Designing a minibinder against a Puniceicoccales nucleotidyltransferase

A phenylalanine on one helix of this nucleotidyltransferase from Puniceicoccales marks the binding site, which also takes in a short strand and nearby loops. The starting design is a 94-residue minibinder. All structures and binding effects here, however believable, are computed and not measured.

Target sequence: MFDPDVQRQLSAACHDYAVRQLYVFGSFAAGTEGDQSDVDLLVEFDRDGATGAFDQFMGFKERMEAILGRPVDLITNKRFRNPYFQRAVEAEKQLIYAA

Starting binder: SPISVSDLRRLNQYLEKVEIVLDIDMFARRDKGEGVFDFFAYFAGDKMIEIEVRRNILSVFLYDHGRLIVKKEKVVNNYDEIKNLVKEVLELVN

Predicted complex (target, then binder):
Amino acid sequence: MFDPDVQRQLSAACHDYAVRQLYVFGSFAAGTEGDQSDVDLLVEFDRDGATGAFDQFMGFKERMEAILGRPVDLITNKRFRNPYFQRAVEAEKQLIYAA
Amino acid sequence: SPISVSDLRRLNQYLEKVEIVLDIDMFARRDKGEGVFDFFAYFAGDKMIEIEVRRNILSVFLYDHGRLIVKKEKVVNNYDEIKNLVKEVLELVN
Repeated sequence: MFDPDVQRQLSAACHDYAVRQLYVFGSFAAGTEGDQSDVDLLVEFDRDGATGAFDQFMGFKERMEAILGRPVDLITNKRFRNPYFQRAVEAEKQLIYAA
Repeated sequence: SPISVSDLRRLNQYLEKVEIVLDIDMFARRDKGEGVFDFFAYFAGDKMIEIEVRRNILSVFLYDHGRLIVKKEKVVNNYDEIKNLVKEVLELVN
């Protein structure tokens, strides 16, 4: 999926931000990404409640963008508002990190 | 220009000082080429505020028992305008 150096940086960042699981979906999961494609990520954080959630989410998003060199669409797995979108994500997501 | 992550971080810091904790239920995703951020804060009496950011458009929603009762939306140009719109809706929580 990603080259080994990128994967190492992703894994280190996931550890630093208390990520339990990270998935890629969309064009990167399907292998159809173009040069201008955003990276679609689904994250599950290992946190208790909402305290610190904003800084954790935004900091992780920024870190992913720095490592990947392109914009990142970051979503959590708490709730999807669109059931068709939820179904598509579940069908195409690929695990790229697990704690 | 678009609302920056720095502006949103300042807003979150302000809200924490007044003991309001934002929960991120979702997302920074592109919708037809536009980034969208969505944040939630929960209050006593089954009230909730949702803050939606799309480029330089800020929308703040107040729900009471799951029913939308206030929506304020504005093109914002700086942090003070962001903070002020959020404060307007916060004043309506009680």

That phenylalanine is the target's F54. Every substitution is made in the binder, and each mutant is built on and compared with the running best, initially the starting design.

Binder L8, in the first helix, rests against the target's F54. What does L8D do?

Prediction: Predicted affinity is much lower, and the mutant has no reliable placement on the target. Aspartate probably pays to shed water beside an aromatic ring that cannot offset its charge. L8 stays.

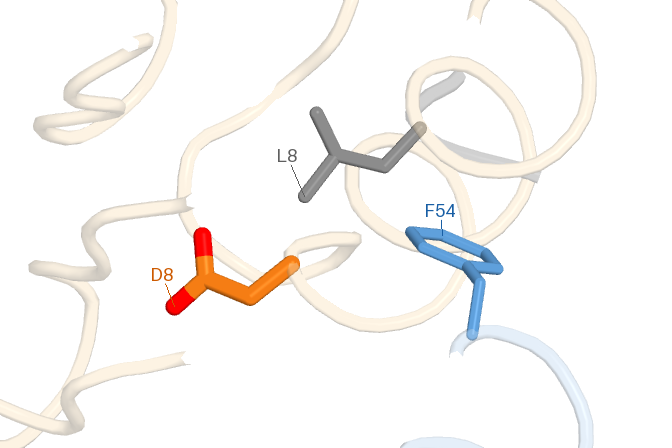
L8D laid onto the earlier pose near target F54, with the old side chain gray, the new one orange and target residues blue. Here and below, any dashes link polar atoms that lie close in one sampled model; the discussion ignores those that don't recur across predictions.

On the same helix, R9 lies against target F54 and forms salt bridges with target D55 and E62. How does R9L fare?

Prediction: It has lower predicted affinity and no dependable pose, so R9 remains. Leucine is hydrophobic enough for the ring, but the loss of charge pairing likely counts against it.

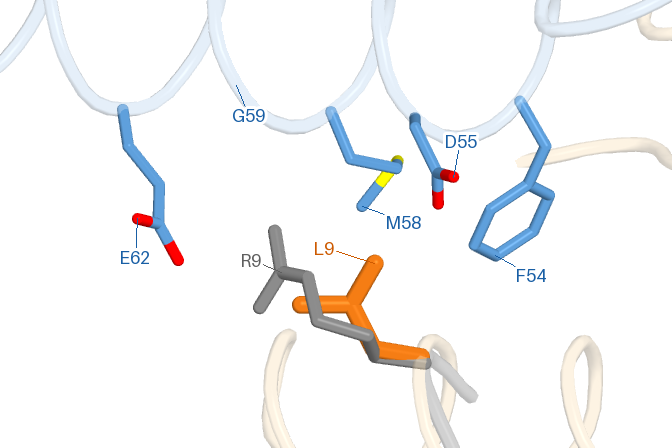
R9L with target F54, D55, M58 and E62.

I24, in the binder's first strand, contacts target F54 and F57. What follows from I24T?

Prediction: Predicted affinity is higher, and I24T enters the running best. The binder shifts, placing T24 against target R47 and A50 with a hydrogen bond involving backbone to target T76, while binder L22 meets target A53 and F54. Threonine keeps a branched shape suited to a strand, and its smaller size may permit the new seating.

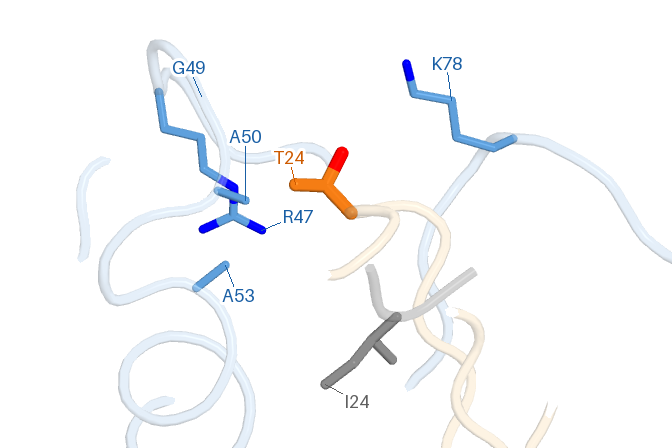
I24T near target R47, A50 and A53, with the old binder laid onto the new pose.

E50, in the third strand, lies alongside target R81 and forms a salt bridge with it. What is the effect of E50M?

Prediction: The mutant's predicted affinity is far lower, with no trustworthy pose. Methionine offers length but no negative charge, which suggests that the ion pair matters. E50 is kept.

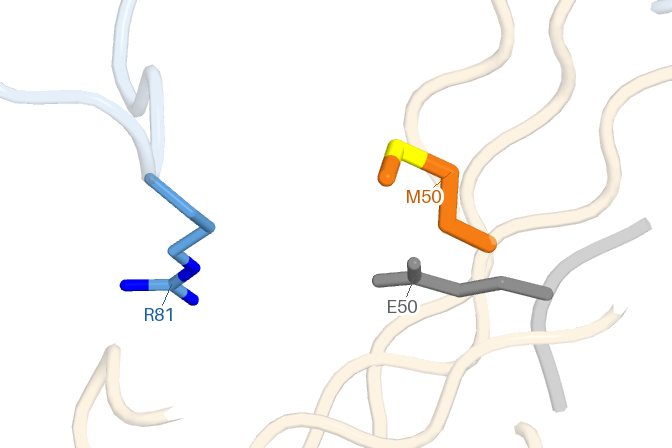
E50M with target R81.

R29, in the first strand, only grazes target D73 and F85. What happens with R29A?

Prediction: Predicted affinity is lower, and the substitution is dropped. A29 brushes target D73 and L74, and binder F37 gains contact with target M58 as binder L22 leaves target A53. Alanine may be too small to cover this part of the target's strand.

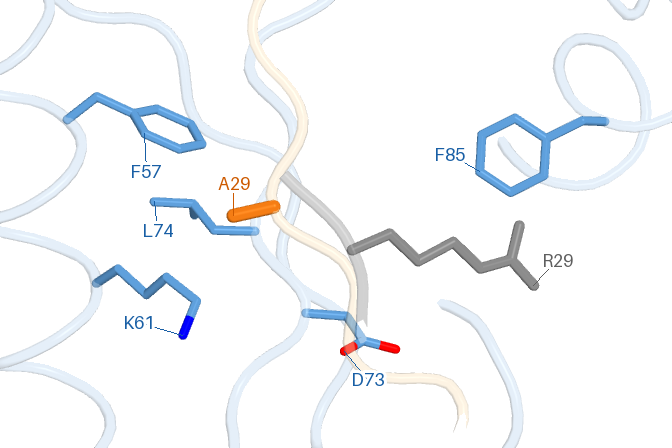
R29A with target D73, L74 and F85 among the surrounding residues.

R29 still skims target D73 and F85, while D38, in the second strand, has no lasting target contact. How does R29Y/D38E compare?

Prediction: Much higher predicted affinity makes this mutant the running best. Y29 settles against target D73, and E38 still lacks a consistent partner. The pose moves, bringing binder V5 onto target F54 and binder F37 onto F54 and F57, while binder L22 leaves A53 and F54. Tyrosine's broad ring may supply the coverage that alanine lacks, but neither substitution is tested alone, so the credit belongs to the pair.

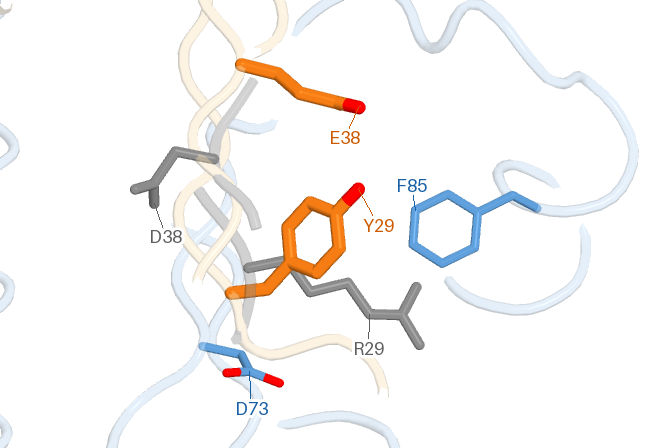
R29Y/D38E with target D73 and F85.

M48, in the third strand, lies against target R81. What does M48D bring?

Prediction: Predicted affinity is far lower, so M48 stays. D48 does form a salt bridge with R81, but the binder shifts. Its D25 loses a hydrogen bond to target T76, and its M26 leaves target A53 and F54. The new ion pair apparently cannot replace methionine's flexible, nonpolar fit.

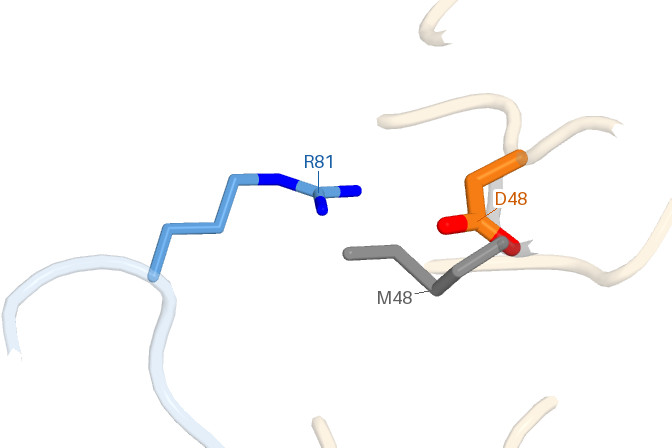
M48D with target R81.

F37, in the second strand, sits against target F54, F57 and M58. What comes of F37Y?

Prediction: This mutant is set aside with much lower predicted affinity. In a shifted pose, Y37 holds no stable target contact, and binder F27 loses target F80. The added hydroxyl probably has neither room nor a polar partner in this hydrophobic patch.

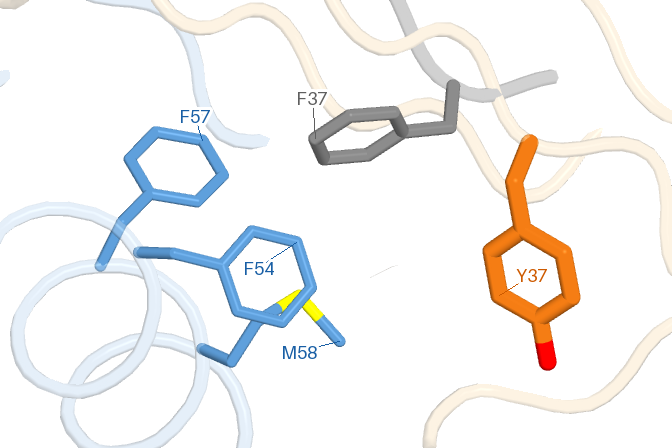
F37Y with target F54, F57 and M58.

Binder R9 now contacts target F54 and pairs its charge with D55. What does R9H change?

Prediction: Predicted affinity ends up far lower, and arginine is retained. H9 still touches F54 and hydrogen bonds to D55, but the salt bridge is gone and the pose moves, taking binder V5 and M26 off F54. As with leucine, a shorter and largely uncharged side chain seems a poor substitute.

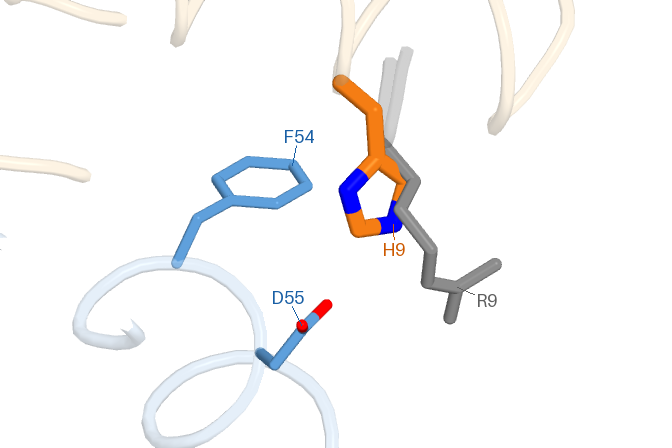
R9H with target F54 and D55.

Binder M48 remains in contact with target R81. How does M48W perform?

Prediction: Its predicted affinity is much lower, and no convincing complex emerges. Tryptophan can stack on arginine, but its rigid bulk may not fit here. Together with the aspartate result, this points to a slim, flexible, nonpolar side chain, and M48 is kept.

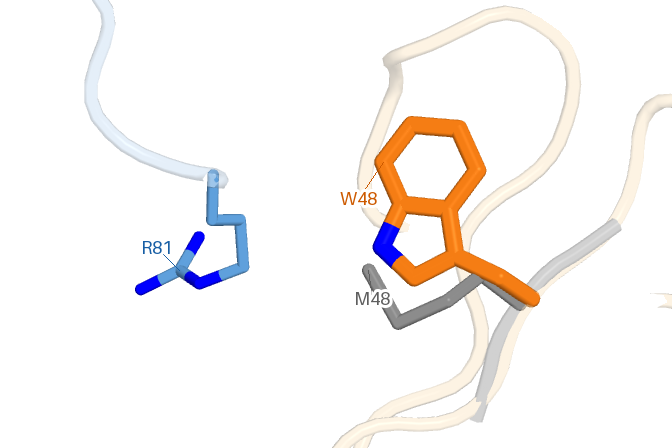
M48W laid onto the earlier pose beside target R81.

F27, in the first strand, touches target I75 and F80. What is the result of F27Y?

Prediction: Far lower predicted affinity leaves the running best unchanged. Y27 keeps I75 but not F80, and binder Y63 loses its hydrogen bond to target R81. The extra hydroxyl may crowd a space that is already tight.

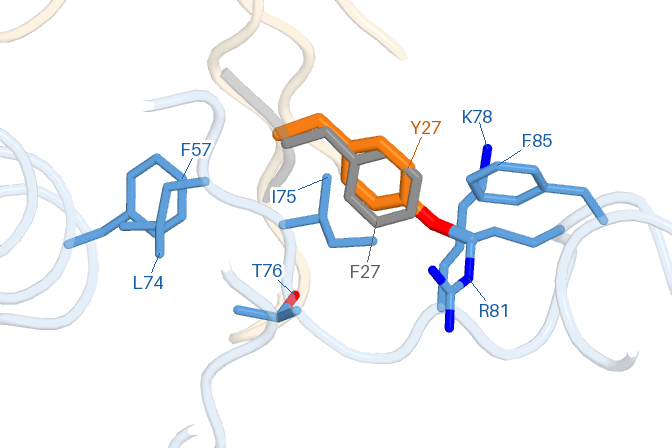
F27Y with target I75, T76, R81 and F85 among the residues drawn.

L22, in the first strand, has no persistent target contact in the running best. What does L22V do?

Prediction: Predicted affinity is much lower, and L22 stays. V22 just reaches target A50, and the binder shifts, losing the hydrogen bond from its D25 to target T76 and the contacts of its M26 with target A53 and F54. The contacts at position 22 do not explain this, though leucine may help shape the binder itself.

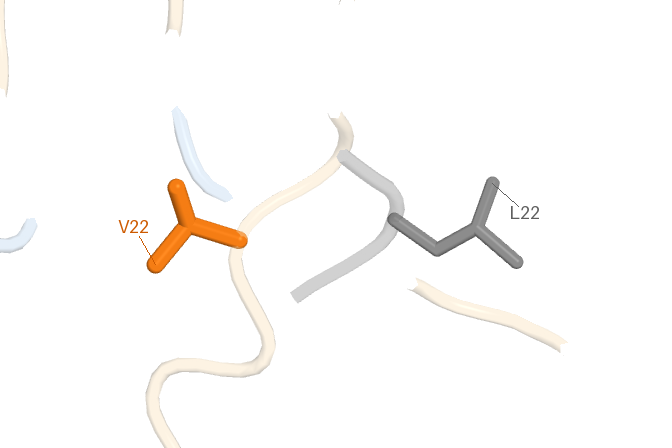
L22V with the old binder laid onto the new pose and no target residue close enough to be drawn.

Binder F27 still meets target I75 and F80. How does F27A turn out?

Prediction: With higher predicted affinity, it becomes the running best. A27 keeps I75 and gives up F80, while binder D25 comes against target T76 and binder F40 against target N77. Tyrosine also loses F80, so that loss cannot account for both outcomes. Size is the likelier factor, with alanine letting neighboring residues settle onto the target's loop.

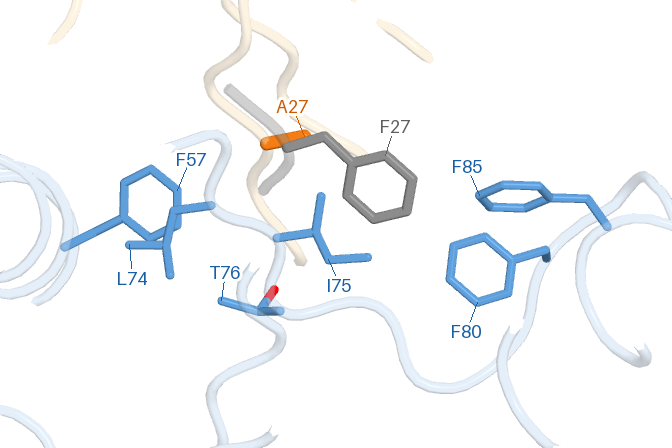
F27A with target I75, T76 and F80 among the residues drawn.

Binder R9 lies against target F54 and D55, forming a salt bridge with the latter, and F40, in the second strand, touches target N77. What happens with R9E/F40K?

Prediction: The pair gives far lower predicted affinity and no credible pose, and is discarded. Glutamate would be expected to repel D55, and lysine removes the ring that meets N77. Their shares cannot be separated, although the result agrees with the other replacements of R9.

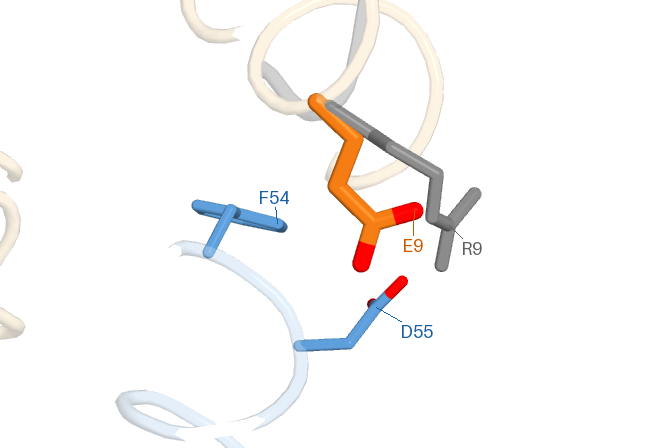
R9E laid onto the earlier pose near target F54 and D55.

Binder L8 continues to rest on target F54. What is the effect of L8G?

Prediction: Predicted affinity is much lower, so leucine remains. G8 makes only glancing contact with F54, and binder D25 and F40 both lose target N77. Glycine may loosen the helix, and like aspartate it lacks the nonpolar bulk that this position appears to need.

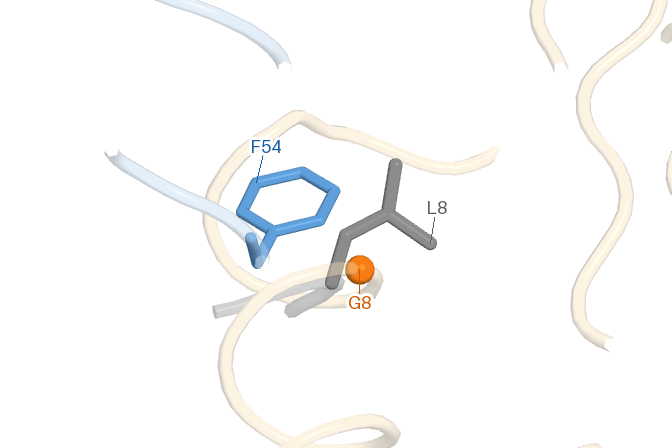
L8G with target F54.

Binder R9 touches target F54 and forms its salt bridge with D55, while binder F37 spans target F54, F57 and M58. How does R9M/F37L fare?

Prediction: Lower predicted affinity means that neither substitution is carried forward. M9 and L37 each keep only F54. Binder D23 gains a salt bridge to target K78, but binder D25 and F40 leave target N77, and binder M26 loses a hydrogen bond to T76. The missing charge, the reduced hydrophobic coverage or both could be responsible.

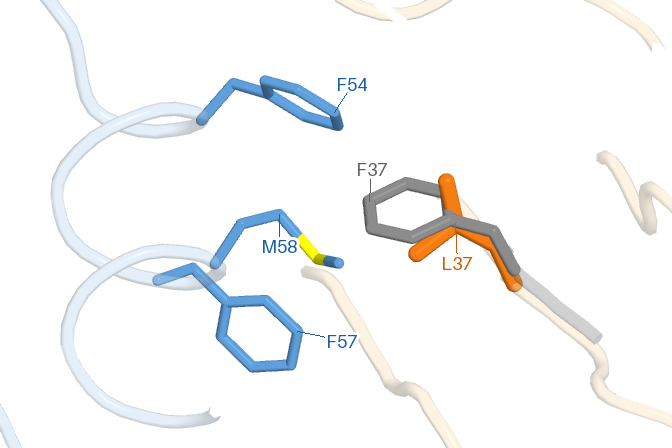
F37L with target F54, F57 and M58.

The best design overall is I24T/F27A/R29Y/D38E. Its predicted affinity is much higher than the starting design's, and its interface is modelled with confidence.

Final binder: SPISVSDLRRLNQYLEKVEIVLDTDMAAYRDKGEGVFEFFAYFAGDKMIEIEVRRNILSVFLYDHGRLIVKKEKVVNNYDEIKNLVKEVLELVN

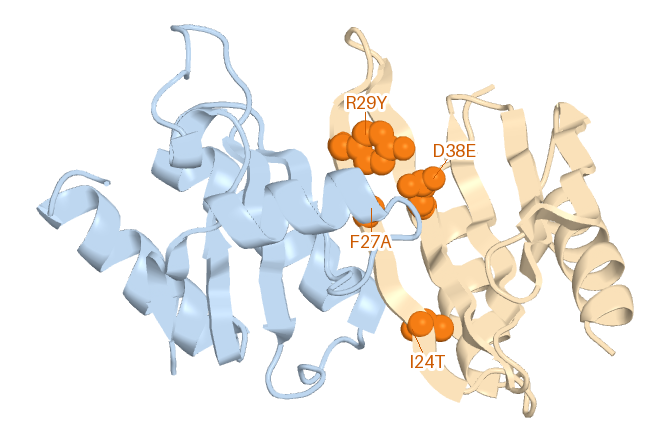
The final complex, with the target pale blue, the binder pale orange and side chains that differ from the start as orange spheres.

The predictions favor a binder that covers the target's F54, F57 and M58 with nonpolar side chains. Binder L8 and F37 are central here, joined on F54 by V5, N12, M26 and F39. Position 8 does best with leucine's hydrophobic bulk and position 37 with a ring free of a hydroxyl. At the edge of the patch, the long, positive R9 pairs with target D55, and every mutant that replaces it has lower predicted affinity.

Along the target's strand and the loop after it, the favored design makes backbone-to-backbone hydrogen bonds from binder M26 to target T76 and from binder A28 to target L74, with binder D25 and F40 against N77. The predictions prefer threonine to isoleucine at 24, a small residue at 27 and, at least alongside E38, tyrosine at 29. At target R81 they favor a negative charge at binder position 50 and flexible methionine at 48, with binder Y63 adding a hydrogen bond.

They disfavor aspartate or glycine at 8, tyrosine at 27 or 37, alanine at 29, aspartate or tryptophan at 48, and loss of the charge at 9 or 50. They also favor keeping L22, although it makes no lasting contact with the target.